Client: My target is PqqD, the pyrroloquinoline quinone biosynthesis peptide chaperone from Alphaproteobacteria: MKDRILISEESVPKFSSHVKLEFNKQREQWVVLAPEKLMVPDETSVAILKFCDGKSTIRSIIDKLTAQYKAKREVISRDVTGLIQDLADKGFMVTVNEGQD

The starting nanobody is: EVQLVESGGRLVRTGGSLRLSCAASGYILSFSIMGWFRQAPGKEREVVAAISGSGGTTWYADSVKGRFTISRDNAKNTVYLQMNSLKPEDTAVYYCARGYIADYDLNDESDFHYWGQGTQVTVSS

The two are predicted to dock like this:
């Protein structure tokens, strides 16, 4: 089995090289661009992905979103981690540990 | 743990209607993308309809467009597929599926990671 990047609240997510979150002016919507794939995140998923800058921990992202949404932190944590884990499993997201990239 | 449970599949006559339901546990937010897939005997599983987490974006296969409507009620963690004007070609096991982010078209099975057990829809002549 291939080693899986496991996402936790201490992870610092950023998009893989060649993958980016971009606002598409023609469609007036955010998209995630990868070499062979264009993905359209839901509006609330965009809010999560905007924090994936290689500088914020998932804990920090969850805390900020919990302040914005009418949902329990447990639910926000599960969905943030789930989204980021999904993208990591697809190779579109990586983690930044101290002293690494 | 996320669990998806489909219900509502049964035998109906051509031209009839059915409403499928998918009850989800383990999430209550609109971050997730939901889809209905179907697999007829001897055929590959295909996407039928998909809906964004907020419900603002939907997608339908050409074969069902105008006849099927996907909807969601996030307060009940439930996704629905209203199927009208059913044809024998619609006979299949229907699966509810969940993902977080999808291709532009919302039609890539690899974007969906949680699957229900399926509910059988049979449309007779």
């Amino acid at each position: 089995m291939k080693d899986r990047i496991l996402i936790s609240e201490e992870s610092v997510p950023k998009f893989s090289s060649h993958v980016k979150l971009e606002f598409n002016k023609q469609r007036e919507q955010w998209v995630v661009l990868a070499p062979e794939k264009l993905m359209v995140p839901d509006e609330t998923s965009v809010a999560i992905l905007k924090f994936c800058d290689g500088k914020s921990t998932i804990r920090s992202i969850i805390d900020k979103l919990t302040a914005q949404y009418k949902a329990k932190r447990e639910v926000i944590s599960r969905d943030v981690t789930g989204l980021i884990q999904d993208l990591a499993d697809k190779g579109f997201m990586v983690t930044v540990n101290e002293g690494q990239d | 743990e996320v669990q998806l449970v489909e219900s509502g599949g049964r035998l109906v006559r051509t031209g009839g209607s059915l409403r499928l339901s998918c009850a989800a546990s383990g999430y209550i937010l609109s971050f997730s993308i939901m889809g209905w897939f179907r697999q007829a005997p001897g055929k590959e599983r295909e996407v039928v309809a998909a809906i964004s987490g907020s419900g603002g974006t939907t997608w339908y296969a050409d074969s069902v467009k105008g006849r099927f409507t996907i909807s969601r009620d996030n307060a009940k963690n439930t996704v629905y597929l209203q199927m009208n004007s059913l044809k024998p070609e619609d006979t299949a096991v229907y699966y509810c599926a969940r993902g977080y982010i999808a291709d532009y078209d919302l039609n890539d099975e690899s974007d969906f990671h949680y699957w229900g057990q399926g509910t059988q829809v049979t449309v007779s002549s």

How does it sit?

Consultant: All structures and binding outcomes here come from calculation, not experiment. Numbering is sequential along each chain.

In the binder's CDR3, Ala102 and Tyr104 pair backbones with target Val40 and Leu38, while Ile101 rests on target Val32, Met39, Pro41 and Leu87. Binder Arg98, Asp103 and Asp111 form salt bridges with target Asp79, Lys37 and Lys90, and binder Tyr100 and His113 meet target Asp86. In CDR1, Phe31 lies against target Thr44, Ile48 and Asp79.

Client: What do Phe31Pro and Ile33Leu do together?

Consultant: Predicted binding is much stronger, making this the best design so far. Pro31 gives up the aromatic contacts and only grazes target Asp42, while Leu33 makes no steady contact. Binder Leu29 now reaches target Thr44 and Tyr69, so CDR1 may settle differently, though neither change can be credited alone.

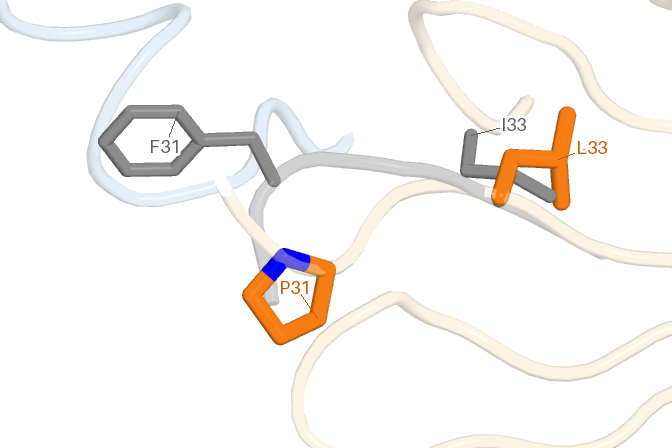
Phe31Pro and Ile33Leu are overlaid in the new pose, old side chains gray and new orange, with no target residue (blue in other close-ups) near enough to draw. Here and below, any dashes link polar atoms that lie close in one sampled model; the text goes by what most predictions agree on, which may be fewer bonds.

Client: Building on that, what about Ala102Trp?

Consultant: Computed binding goes down sharply. Tryptophan keeps the backbone bond to target Val40 and adds packing there, but binder Asp103 loses its packing on target Lys37, and binder His113 its hydrogen bond to target Asp86. The bulk may displace CDR3.

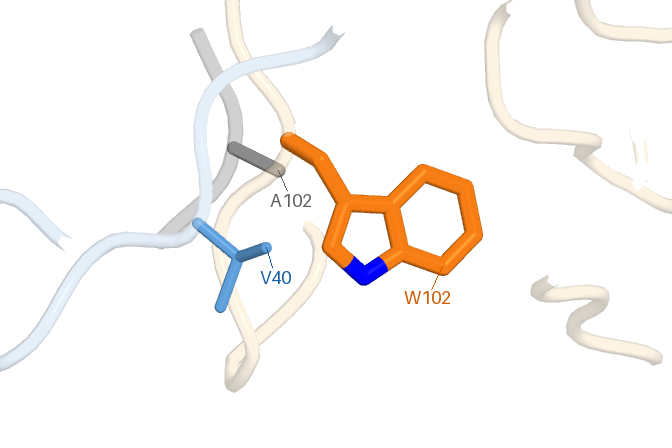
Ala102Trp is shown with target Val40.

Client: And Ala102Met with Tyr104Asn?

Consultant: This mutant is expected to be a weaker binder. The backbone pairing survives, but Asn104 lacks tyrosine's hydrogen bond and packing with target Arg27. That is a plausible cost, although methionine may contribute.

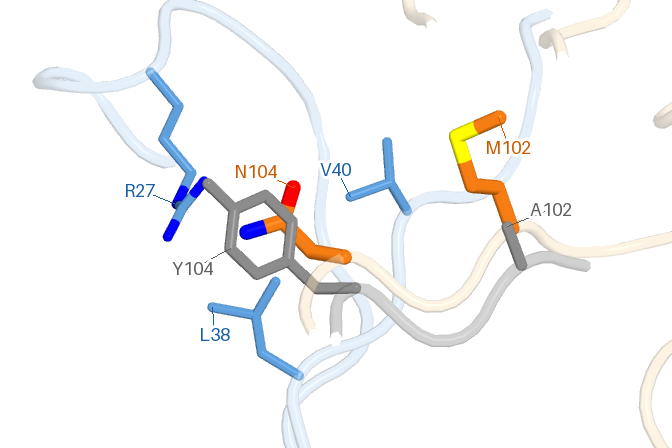
Tyr104Asn and Ala102Met are shown with target Arg27, Leu38 and Val40.

Client: How about Ile101Phe with His113Ser?

Consultant: The calculation strongly disfavors them and finds no reliable pose. Phenylalanine may crowd the target's hydrophobic patch around Met39 and Pro41, while serine may be too short to reach target Asp86 as histidine does.

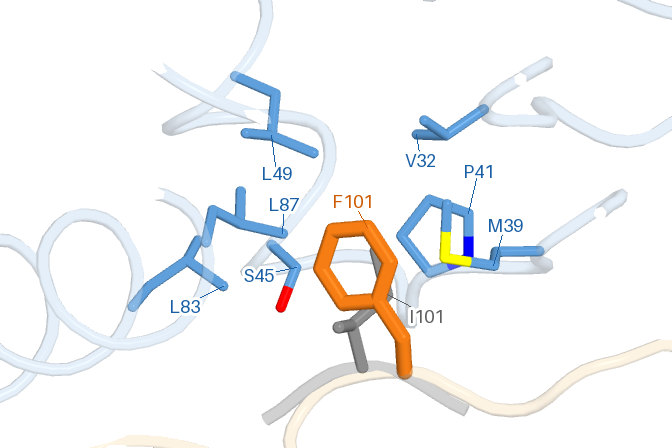
Ile101Phe is shown with target residues including Val32, Met39, Pro41 and Leu87.

Client: What if His113Ser comes with Ser110Glu?

Consultant: Predicted binding is much weaker, and the binder's placement is uncertain. Binder Ser110 only brushes target Asp86 and Lys90. A glutamate there could repel that aspartate just as histidine's hydrogen bond is removed.

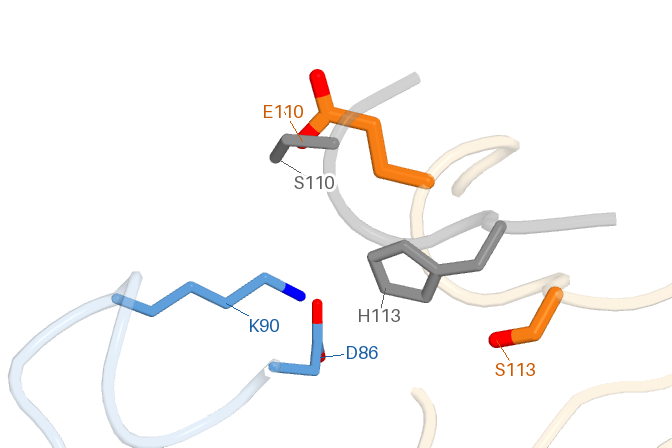
His113Ser and Ser110Glu appear with target Asp86 and Lys90.

Client: And Arg98Tyr with Ile101Trp?

Consultant: They are expected to hurt badly, with no dependable pose to inspect. Tyrosine cannot replace arginine's salt bridge to target Asp79, and tryptophan may overfill isoleucine's site. Either could be responsible.

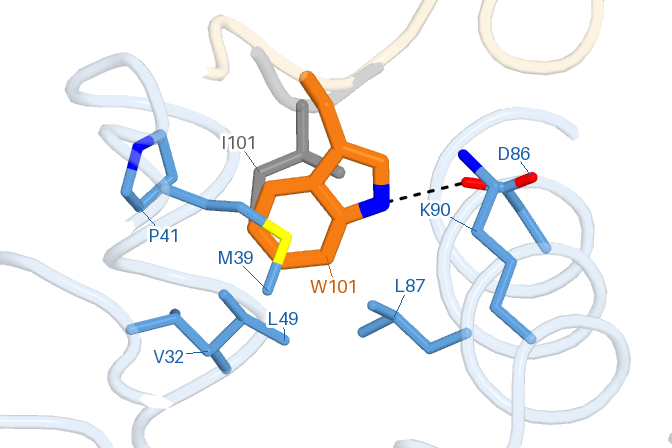
Ile101Trp appears with target residues including Val32, Met39, Pro41 and Leu87.

Client: What does Tyr104Pro do?

Consultant: Computed binding goes down steeply, and no convincing pose emerges. Proline lacks both the side chain that meets target Arg27 and a backbone amide hydrogen, so it probably also disrupts pairing with the target's strand at Leu38.

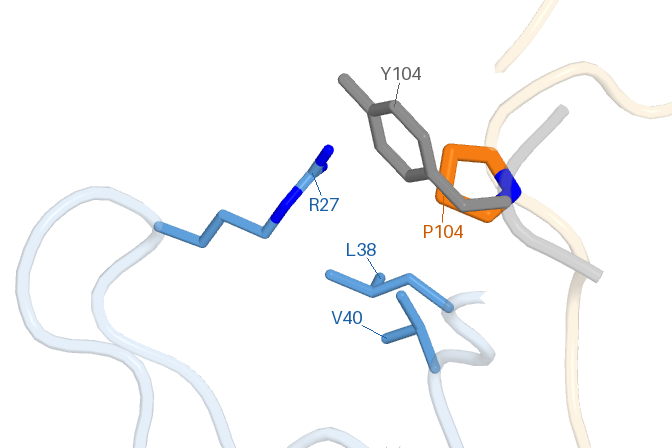
Tyr104Pro appears with target Arg27, Leu38 and Val40.

Client: And His113Pro?

Consultant: It is strongly disfavored by the calculation. Histidine's hydrogen bond and packing with target Asp86 dwindle to a glancing touch. New backbone bonds from binder Leu29 and Ser110 to target Asp79 and Lys90 apparently cannot compensate.

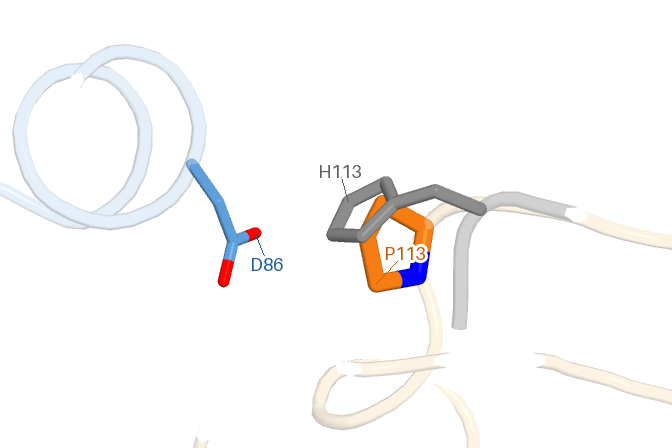
His113Pro is drawn with target Asp86.

Client: What about Ile101Leu?

Consultant: Predicted binding is far weaker, with no trustworthy pose. Leucine matches isoleucine in size and greasiness but branches farther from the backbone. This suggests that exact shape matters, either for fitting the target's hydrophobic patch or for holding CDR3 in position.

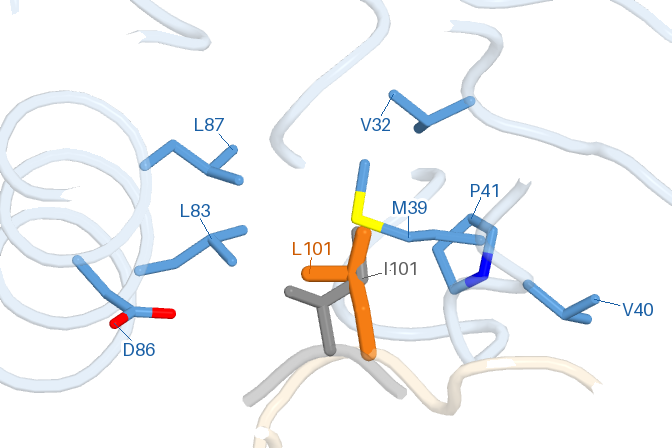
Ile101Leu is drawn with target residues including Val32, Met39, Pro41 and Leu87.

Client: And Leu29Phe?

Consultant: Computed binding goes up, and this becomes the best design so far. The ring keeps leucine's contacts with target Thr44, Tyr69 and Ile76, adds Ile48 and Asp79, and the residue's backbone bonds to that aspartate. It seems to fill this largely nonpolar site between helices better. Nearby, binder Tyr27 gains a backbone bond to target Arg78, and binder Ser30 gains hydrogen bonds to target Asp42 and Ser45.

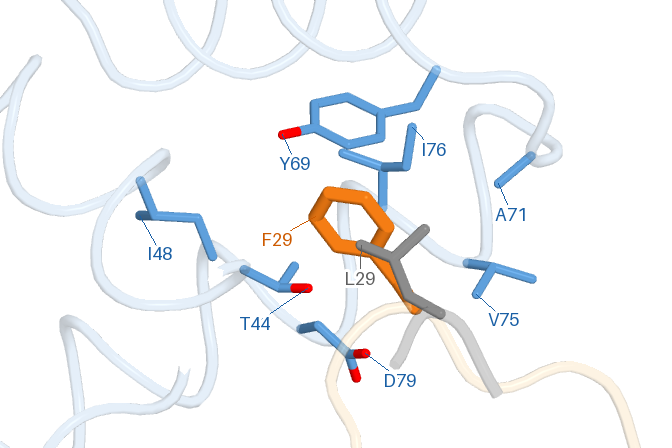
Leu29Phe is drawn with target residues including Thr44, Ile48, Tyr69, Ile76 and Asp79.

Client: From there, how do Ser30Gly and His113Lys fare?

Consultant: They are expected to hurt. Lysine forms a salt bridge with target Asp86, but glycine loses serine's hydrogen bonds to target Asp42, Ser45 and Asp79. A looser CDR1 may be the cause, though the two effects cannot be separated.

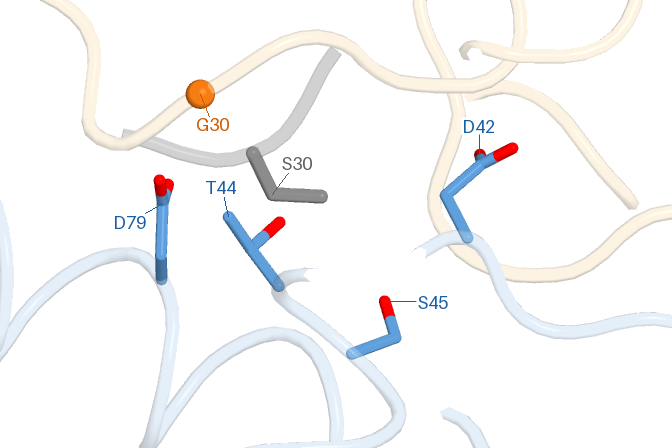
Ser30Gly is shown with target Asp42, Thr44, Ser45 and Asp79.

Client: What about the binder's Tyr27Phe?

Consultant: Predicted binding is about the same, so tyrosine stays. The backbone bond to target Arg78 persists while packing against target Val75 drops away, suggesting that neither this packing nor the hydroxyl adds much.

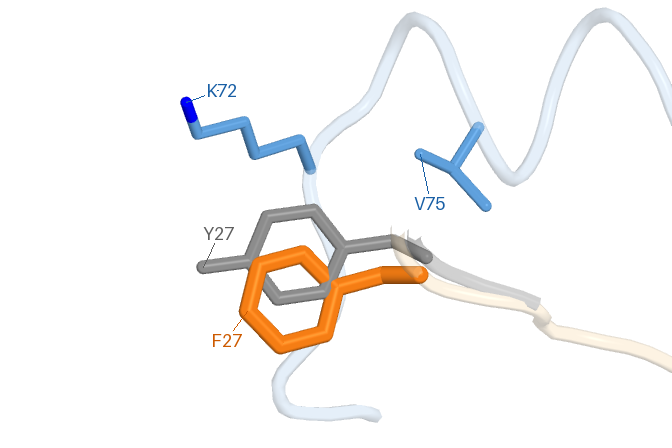
Tyr27Phe is shown with target Lys72 and Val75.

Client: And His113Ser alone?

Consultant: It is expected to be a weaker binder. Serine scarcely reaches target Asp86, and the hydrogen bond disappears. As with proline, the result suggests that this contact is worth keeping.

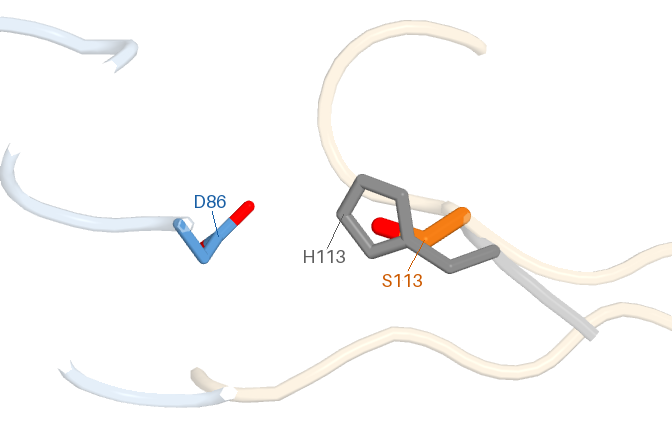
His113Ser is shown with target Asp86.

Client: What does Leu106Gly do?

Consultant: It is favored by the calculation and joins the best design so far. Neither residue at this CDR3 position touches the target consistently, so the contacts do not explain the gain.

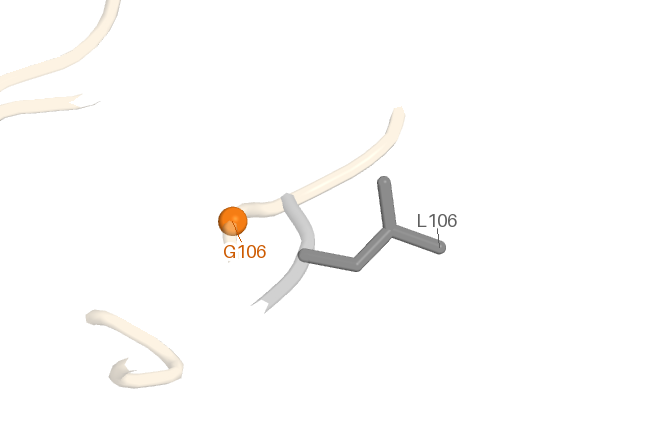
Leu106Gly appears with no target residue near enough to draw.

Client: How about Pro31Asn with Gly53Lys?

Consultant: Computed binding goes down. Asn31 trades proline's packing on target Asp42 for a backbone bond, and Lys53 in CDR2 turns a faint contact with that aspartate into a salt bridge. However, binder Ser30 and Ser32 lose their bonds to it, so the new partners may simply displace useful ones.

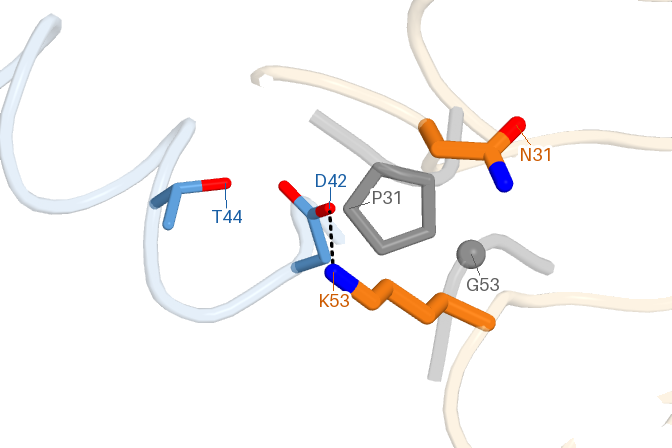
Gly53Lys and Pro31Asn appear with target Asp42 and Thr44.

Client: And Ala102Ser?

Consultant: Predicted binding is weaker. The backbone bond to target Val40 remains, and binder Ser30 merely swaps packing for a hydrogen bond at target Thr44. The contacts offer no clear explanation.

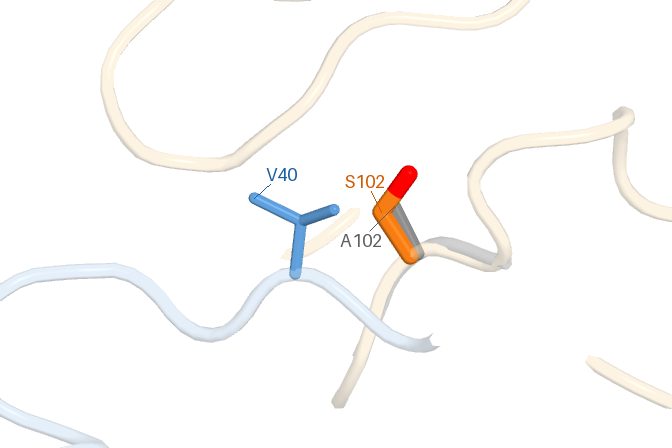
Ala102Ser appears with target Val40.

Client: What about Ile28Trp?

Consultant: Computed binding is essentially unchanged, so isoleucine stays. Both side chains only skim target Val75, Arg78 and Asp79, so the larger ring apparently finds little to grip.

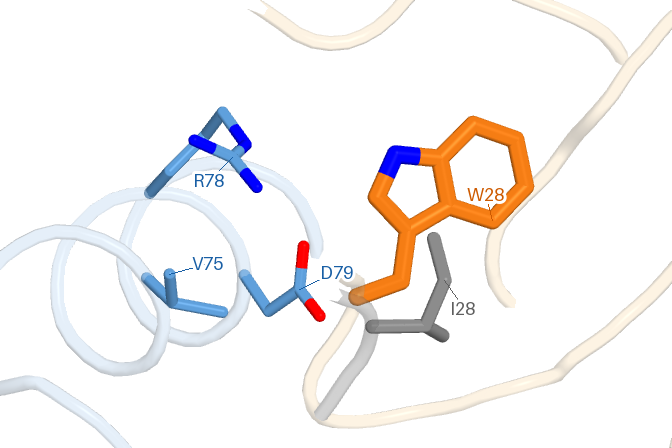
Ile28Trp appears with target Val75, Arg78 and Asp79.

Client: Which design is best overall?

Consultant: The one carrying Leu29Phe, Phe31Pro, Ile33Leu and Leu106Gly. Its interface is confidently modelled, and its predicted binding is much stronger than the starting design's.

Its sequence is: EVQLVESGGRLVRTGGSLRLSCAASGYIFSPSLMGWFRQAPGKEREVVAAISGSGGTTWYADSVKGRFTISRDNAKNTVYLQMNSLKPEDTAVYYCARGYIADYDGNDESDFHYWGQGTQVTVSS

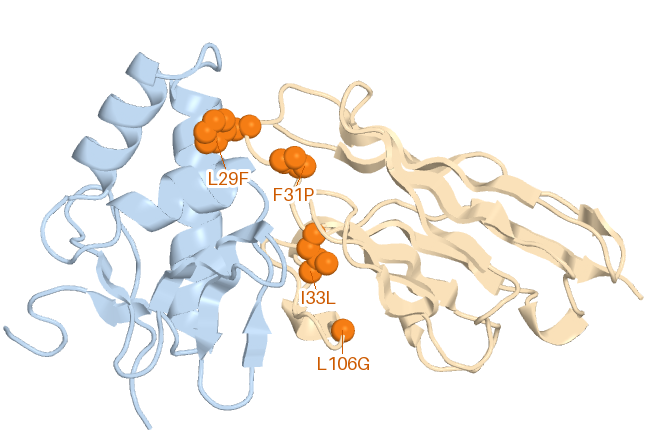
The final complex shows the target in pale blue and the binder in pale orange, with side chains that differ from the start as orange spheres.

Client: So what does this target want from a binder?

Consultant: In CDR1, the predictions favor an aromatic Phe29 against target Ile48, Tyr69 and Ile76, beside a small, hydrogen-bonding Ser30 at target Asp42 and Ser45. Binder Pro31 and Leu33 are favored as a pair.

In CDR3, they favor isoleucine's shape at 101 on target Met39 and Pro41, a small alanine at 102, and tyrosine at 104 reaching target Arg27, with backbone pairing intact. They also favor His113 bonding to target Asp86 and, for unclear reasons, glycine at 106. The best design retains the packing of binder Tyr100 and the salt bridges of Arg98, Asp103 and Asp111, though none is tested alone.

The predictions argue against reshaping binder position 101, enlarging 102, putting proline at 104 or 113, or shortening 113 to serine. Both mutants that add a salt bridge lose hydrogen bonds and are disfavored, so weigh any new contact against what is lost around it.